Minibinder variants against 6,7-dimethyl-8-ribityllumazine synthase

The target was 6,7-dimethyl-8-ribityllumazine synthase from Beijerinckia indica subsp. indica.

Target sequence: MAEPRRALAQMDDARISVGNARFLIIEAPYYEDIAAQLRAGAEAALTRAQARFDVVSVPGALEIPIALAIALDRAPALYQGAIALGCIIRGETYHFEIVANESARALTQLVVERKLPFGNGILTVETETQALERASVESGDKGGDAARAALALYRFSQEFGQVVEQAQIQAQRPVLTSGAR

Starting binder sequence: SQEEEDDKIIEALQEELPDKGIFPESAYVDENGKPATKEKGEVFFRAKTKSPFGNRAFKEIKDLIAYIKELQ

The predicted pose of the binder on its target:
């Protein structure tokens, strides 16, 4: 017997093409230097995958879920995945816990409902130093991680489609019972 | 070398295409998908446009050229 299949563990394997898949980056670039690092990381991950992508900006993290909902409503088949990028710093955001919790909740609800491959790169941190460490492409690279998560979920969806297609082909094969005689 | 030929082609495109709103570039990325230097990374050929839409990268420069023709 062959070893167990590892198709899901190969979700970011370069051998599994993303084809013409198009990803939407929605960023809230309130802290410009942090935003630049998050975007650079996400773009590098998508570049390696040779994926198509668009980048749009919104004023803050609370606007990201509705911007994504609007994009999916207006262009229901255009994007095969999305990436959210942003930064929420406790000491500089008046209602830190509300902004962080409600943006994460709304995004999760939306992408699960829509079954959208998605990576969340919205940083929620105590200090600017923590934000820079997580965003920096040389260290945490959380923007790149978010893009890689979206890519992995897209590849996961494609692997399941291949499994389903093979099962359907096998179920349609005729069985030769009378010809054997 | 193929790298030297590709460099000449991307430089020629960078001289010609910005007047048409197309900004081709070489992007260097390591095996983990992180930004890299030319010395440490694998090169990809990327087209950007004036708008935030239409970004795409290719491992082969011939595919970038084909994509650019599509944009025109």
């Amino acid at each position: 017997m062959a070893e167990p299949r590892r198709a899901l563990a190969q979700m970011d394997d370069a051998r599994i093409s993303v084809g013409n898949a198009r990803f939407l980056i929605i960023e809230a670039p309130y802290y410009e230097d942090i935003a630049a690092q998050l975007r650079a990381g996400a773009e590098a991950a998508l570049t390696r995958a040779q994926a198509r992508f668009d980048v749009v900006s919104v004023p803050g993290a609370l606007e990201i879920p509705i911007a994504l909902a609007i994009a999916l409503d207006r262009a229901p088949a255009l994007y095969q995945g999305a990436i959210a990028l942003g930064c929420i710093i406790r000491g500089e955001t008046y209602h830190f816990e509300i902004v962080a919790n409600e943006s994460a909740r709304a995004l999760t609800q939306l992408v699960v409902e829509r079954k959208l491959p998605f990576g969340n790169g919205i940083l929620t941190v105590e200090t600017e130093t923590q934000a820079l460490e997580r965003a920096s492409v040389e260290s945490g690279d959380k923007g790149g991680d978010a893009a890689r998560a979206a890519l992995a979920l897209y590849r996961f969806s494609q692997e399941f489609g291949q499994v389903v297609e093979q099962a359907q082909i096998q179920a349609q094969r005729p069985v030769l019972t009378s010809g054997a005689r | 070398s193929q790298e030297e030929e590709d460099d000449k082609i991307i430089e020629a495109l960078q001289e010609e295409l910005p007047d048409k709103g197309i900004f081709p570039e070489s992007a260097y990325v390591d095996e983990n998908g992180k930004p890299a230097t030319k010395e440490k990374g694998e090169v990809f050929f990327r087209a950007k446009t004036k708008s935030p839409f239409g970004n795409r990268a290719f491992k082969e420069i011939k595919d970038l050229i084909a994509y650019i023709k599509e944009l025109q």

All structures and binding outcomes below came from computed models of the complex, and none was measured.

Design 1. The mutation E42→D was made in the second strand of the starting binder, the initial template, where E42 formed a salt bridge with R48 on a target helix. Compared with the template, the variant ranked higher for predicted binding. D42 kept the salt bridge, while a backbone hydrogen bond to target R48 passed from binder E31 to V29. Aspartate offered the same charge on a shorter side chain, which may have held the arginine in a better position against the binder. This design became the template.

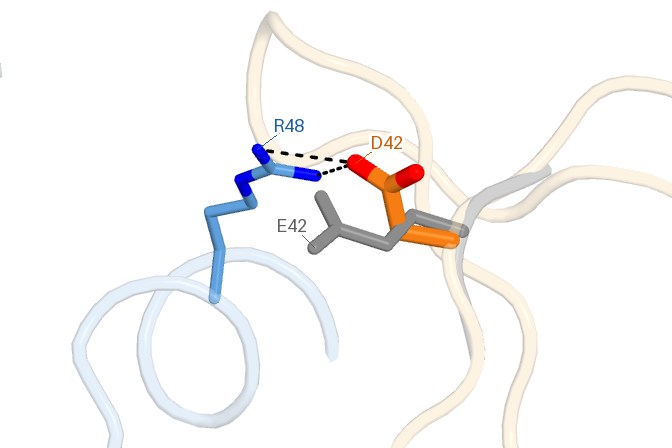
Binder mutation E42→D beside target R48, with the old side chain in gray, the new one in orange and the target in blue. The close-ups each come from a single predicted structure, whose polar contacts are dashed; the text counts only contacts that most of the models share.

Design 2. G33→E altered a binder loop glycine whose backbone hydrogen-bonded to target R148 and to the backbone of target A45. After this mutation, the predicted affinity was much lower. E33 lay against target A45, R48 and R148 and kept the bond to R148, but the bond to A45 disappeared, as did one from the backbone of binder N32 to R148. A side chain here probably prevented the close approach that glycine allowed, a cost that the nearby positive charges did not offset. G33 was retained.

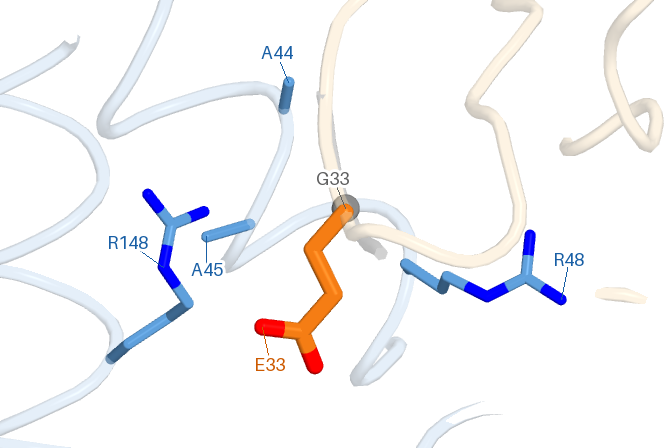
Binder mutation G33→E with target A44, A45, R48 and R148.

Design 3. N32→D/R46→V changed a loop residue whose backbone bonded to target R148 and a second-strand residue that only grazed target E43 and T47. The variant's modelled grip on the target was far tighter than before. D32 preserved the backbone bond, V46 packed against target T47, and binder A57 and K59 gained packing against target Q50. Valine, which suits strands, may have fitted the threonine better than a long, flexible arginine, and aspartate may have complemented the local positive charge. Neither mutation was tested alone, and both were carried forward in the new template.

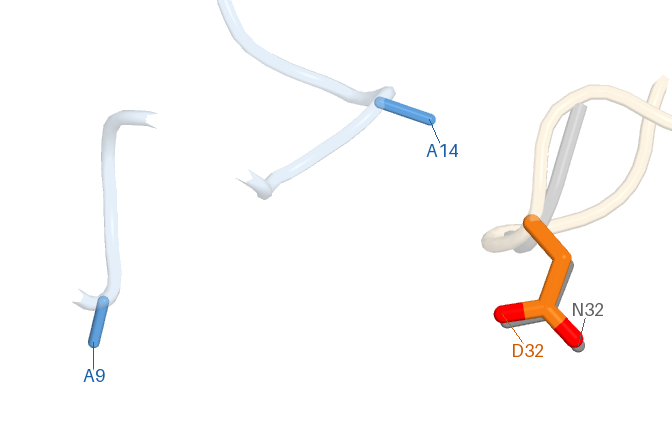
Binder mutation N32→D with target A9 and A14.

Design 4. P35→K/P52→K replaced two loop prolines. P35 had rested on target A44 and V137, and P52 had shared a main-chain hydrogen bond with V55 on a target strand. The computed effect on binding was strongly favorable. K35 touched only V137, whereas K52 kept the hydrogen bond and also packed against V55. Binder D32 lost its bond to target R148, and binder K59 its packing on target Q50. The hydrocarbon stem of K52 or the release of proline's backbone constraints may have helped, but the contacts did not explain so large a gain or show which mutation supplied it. Both lysines entered the template.

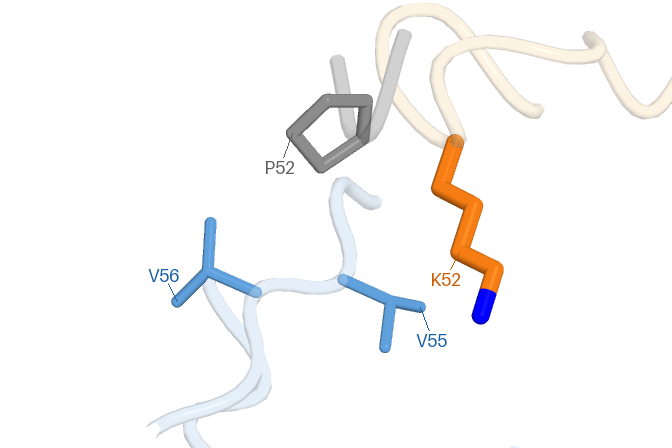
Binder mutation P52→K with target V55 and V56.

Design 5. F44→V/K52→L changed the second-strand phenylalanine that covered target T47, R48 and Q50, along with the lysine that bonded to and lay against target V55. Predicted affinity for the target was sharply reduced. The binder could not be placed reliably, so no new contacts could be assigned. Valine was plausibly too small to cover the helix surface as the aromatic ring had, although the leucine may also have contributed. The template was unchanged.

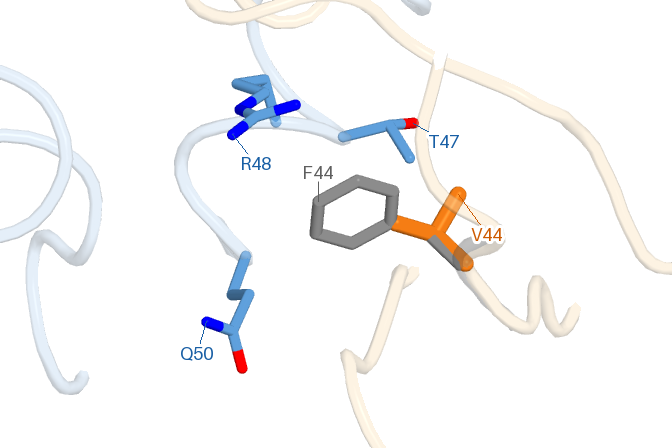
Binder mutation F44→V, laid onto the template's pose, with target T47, R48 and Q50.

Design 6. G33→D/D42→E altered the glycine that bonded to target A45 and R148 and returned the salt-bridge partner of target R48 to glutamate. Together, the mutations were predicted to make binding much weaker. No dependable model of the complex emerged. Earlier results cast suspicion on both changes: aspartate may have crowded position 33, as proposed for glutamate in design 2, and E42 reversed the mutation adopted in design 1. Neither was kept.

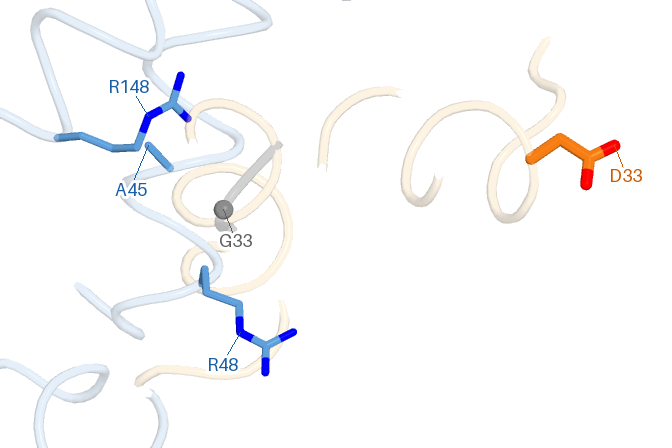
Binder mutation G33→D, laid onto the template's pose, with target A45, R48 and R148.

Design 7. V29→R/D42→S changed two binder residues that met target R48. V29, in the first strand, packed against target A44, T47 and R48 and bonded to R48 through its backbone, while D42 supplied the salt bridge. Set against the template, the variant ranked far lower for predicted binding. Its position on the target was too uncertain for contacts to be read. The pair put a bulky positive residue near the target arginine while removing a negative one, a likely mismatch in both shape and charge, though the separate costs were unknown. The template kept V29 and D42.

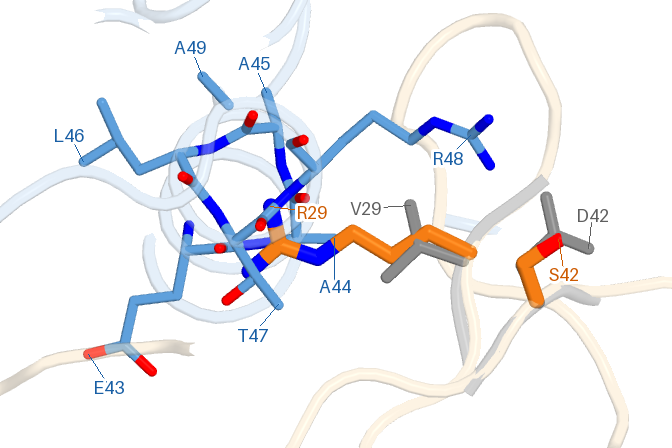
Binder mutations V29→R/D42→S, laid onto the template's pose, with target residues E43 through A49.

Design 8. K34→R/R56→K made two charge-preserving exchanges. Loop residue K34 had leaned on target R148, and third-strand R56 had hydrogen-bonded to target N20 and packed against target R52 despite their like charges. After the exchanges, the expected affinity was far lower. The binder moved on the target, so that R34 just brushed target Q130 and K56 formed a salt bridge with target E138. Binder V29 lost its packing on target A44 and T47 and its bond to R48. Arginine's flat guanidinium group can stack on another arginine while donating hydrogen bonds, a role that lysine may have failed to fill at position 56, but an effect of R34 could not be excluded. The variant was set aside.

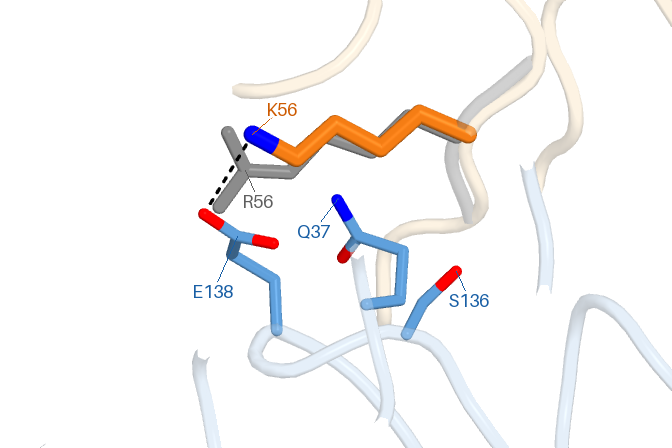
Binder mutation R56→K, with the two binders superimposed, alongside target Q37, S136 and E138.

Design 9. E31→Q/K52→Y changed a loop glutamate in marginal contact with target A9 and R48, and the lysine paired with target V55. The variant's predicted hold on the target was looser than the template's. Q31 only skimmed target R48, and Y52 maintained both the main-chain bond and the packing with V55. Binder R56 gained a hydrogen bond to the backbone of target G19, while binder V46 lost contact with target F53. That loss, the removal of a negative charge near R48 or the tyrosine itself could have been responsible. The template stayed as it was.

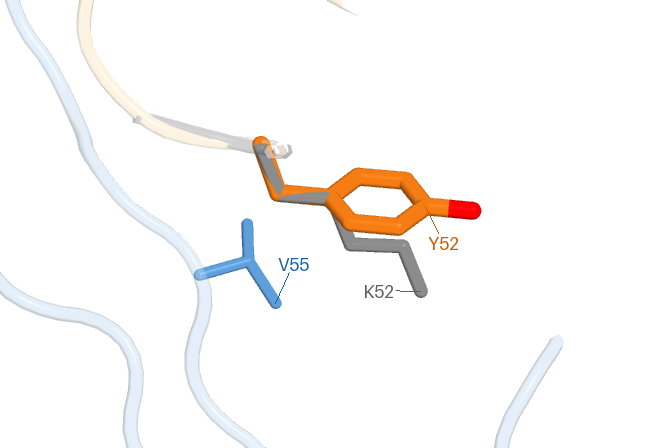
Binder mutation K52→Y with target V55.

Design 10. G33→D/K34→R altered adjacent loop residues, of which the glycine bonded to target A45 and R148 and the lysine rested against R148. The modelled effect on binding was strongly unfavorable. No trustworthy placement of the binder was obtained. As in designs 2 and 6, an acidic residue at position 33 accompanied a large loss, consistent with a need for glycine there. R34 had also appeared only in poorly ranked designs, however, so its share remained open. Both mutations were dropped.

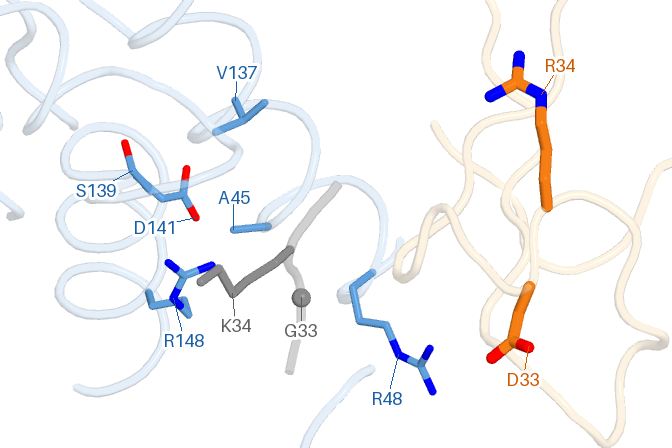
Binder mutations G33→D/K34→R, laid onto the template's pose, with target A45, R48, V137, S139, D141 and R148.

Design 11. K52→Y alone replaced the lysine that packed against target V55 and shared a main-chain hydrogen bond with it. Computed affinity for the target was reduced. Y52 again preserved both interactions, and binder R56 again gained a bond to the backbone of target G19, so the contacts did not account for the decline. Lysine's flexibility or its charge, with target D54 next to V55, may have suited this loop better than a neutral ring. The result suggested that tyrosine had also contributed to the loss in design 9. K52 remained in the template.

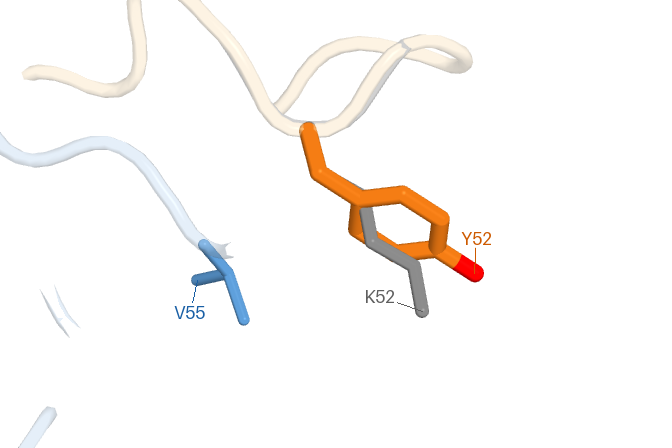
Binder mutation K52→Y beside target V55.

Design 12. R56→Y replaced the binder arginine that bonded to target N20 and lay along target R52. The mutation was predicted to make binding far weaker. The binder settled in a different position, where Y56 had no consistent contact with the target. This single change showed that an aromatic ring could not stand in for the arginine in the models. Together with design 8, it suggested that the site depended on the shape and hydrogen bonding of the guanidinium group more than on bulk or charge alone. R56 was retained.

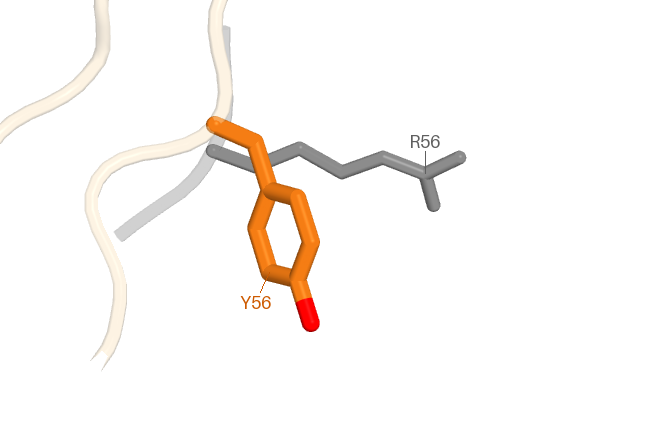
Binder mutation R56→Y, with the two binders superimposed.

Design 13. N55→R/A57→V changed two residues in the binder's third strand. N55 had packed against target F53 and hydrogen-bonded to its backbone through both main chain and side chain. A57 had nestled against target T47 and Q50 and shared a main-chain bond with target A51. Relative to the template, the variant ranked much lower for predicted binding. The models gave no reliable arrangement of the two proteins. Larger side chains may have pushed the paired backbones apart, and arginine was unlikely to reproduce asparagine's short-reach hydrogen bond, but the two mutations were not separated. Neither was adopted.

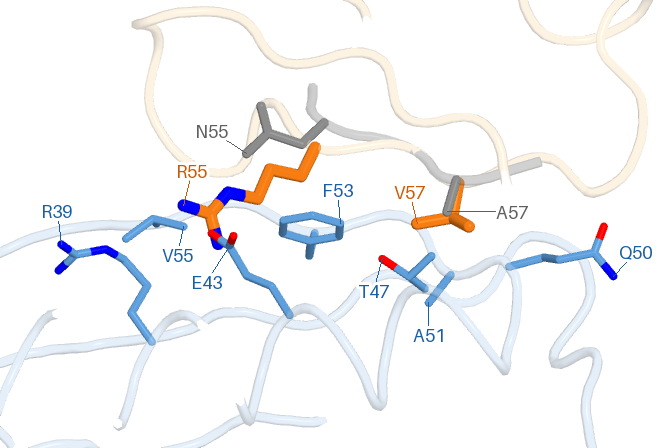
Binder mutations N55→R/A57→V, laid onto the template's pose, with target residues including T47, Q50, A51 and F53.

Design 14. R56→P substituted the arginine that contacted target N20 and R52, between the two binder residues that paired with the backbone of target F53 and A51. With proline in place, the predicted affinity was much lower. The binding position could not be established with confidence. As with lysine and tyrosine, loss of the arginine contacts was a likely cause. Proline also lacks a backbone amide hydrogen and may have distorted the strand. The template was left unaltered.

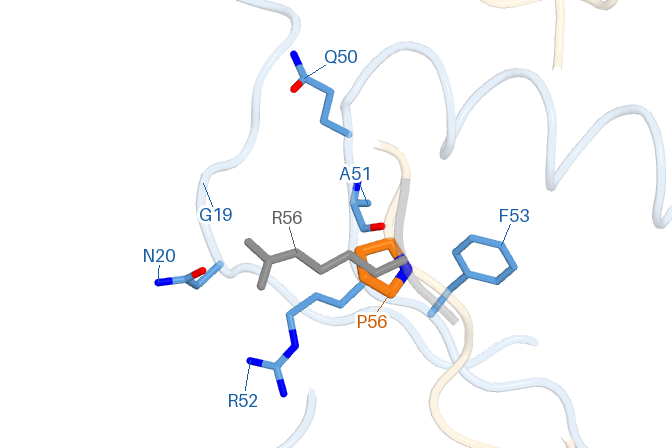
Binder mutation R56→P, laid onto the template's pose, with target G19, N20 and Q50 through F53.

Design 15. N55→W/A57→S replaced the asparagine bonded to target F53 and the alanine that met target T47, Q50 and A51. The variant's computed grip was far looser than before. The binder was displaced, and neither new residue touched the target consistently. Binder V46 lost its packing against target T47 and F53, and binder K59 lost its backbone bond to target Q50. Tryptophan may have been too large for the junction between the strands, and serine too polar for the alanine's niche. Since both positions again changed together, neither could be blamed alone. The variant was not carried forward.

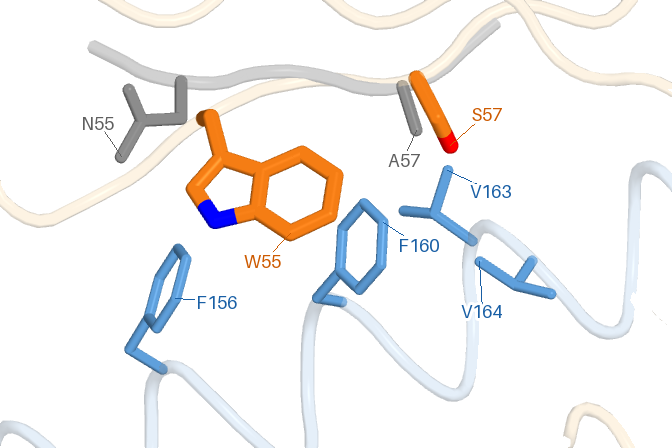
Binder mutations N55→W/A57→S, with the two binders superimposed, alongside target F156, F160, V163 and V164.

The best of the series was design 4, which differed from the starting binder by N32→D/P35→K/E42→D/R46→V/P52→K. It ranked far above the start for predicted binding, and its interface was modelled with confidence.

Final binder sequence: SQEEEDDKIIEALQEELPDKGIFPESAYVDEDGKKATKEKGDVFFVAKTKSKFGNRAFKEIKDLIAYIKELQ

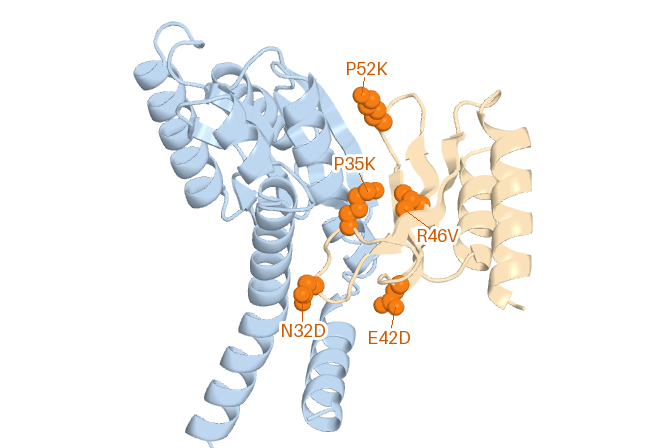
The final complex, with the target in pale blue, the binder in pale orange and the side chains that differ from the start as orange spheres.

Overall, the predictions favored a binder that paired with the target backbone at A51, F53 and V55 while covering the helix around target T47 and R48. Binder residues 52 to 57 carried the pairing. The preferred designs had a flexible lysine at 52, a short hydrogen-bonding asparagine at 55, arginine at 56 against target N20 and R52, and a small alanine at 57. Over the helix, they had hydrophobic side chains at binder positions 29, 44 and 46 (valine, phenylalanine and valine), glycine at 33 for a close backbone approach, and aspartate in preference to glutamate at 42, opposite target R48. Binder K48, bridged to target E43, and binder F53, against target D54 and V56, also lined the interface but were never varied.

Single mutations supported the preferences at binder positions 33, 42, 52 and 56, whereas the others, including D32 and K35, rested on paired changes. The predictions argued against an acidic residue at 33, tyrosine at 52 and replacement of the arginine at 56. With less certainty about the individual residues, they also disfavored shrinking F44, placing a positive charge at 29 while removing the acid at 42, and enlarging the side chains at 55 and 57.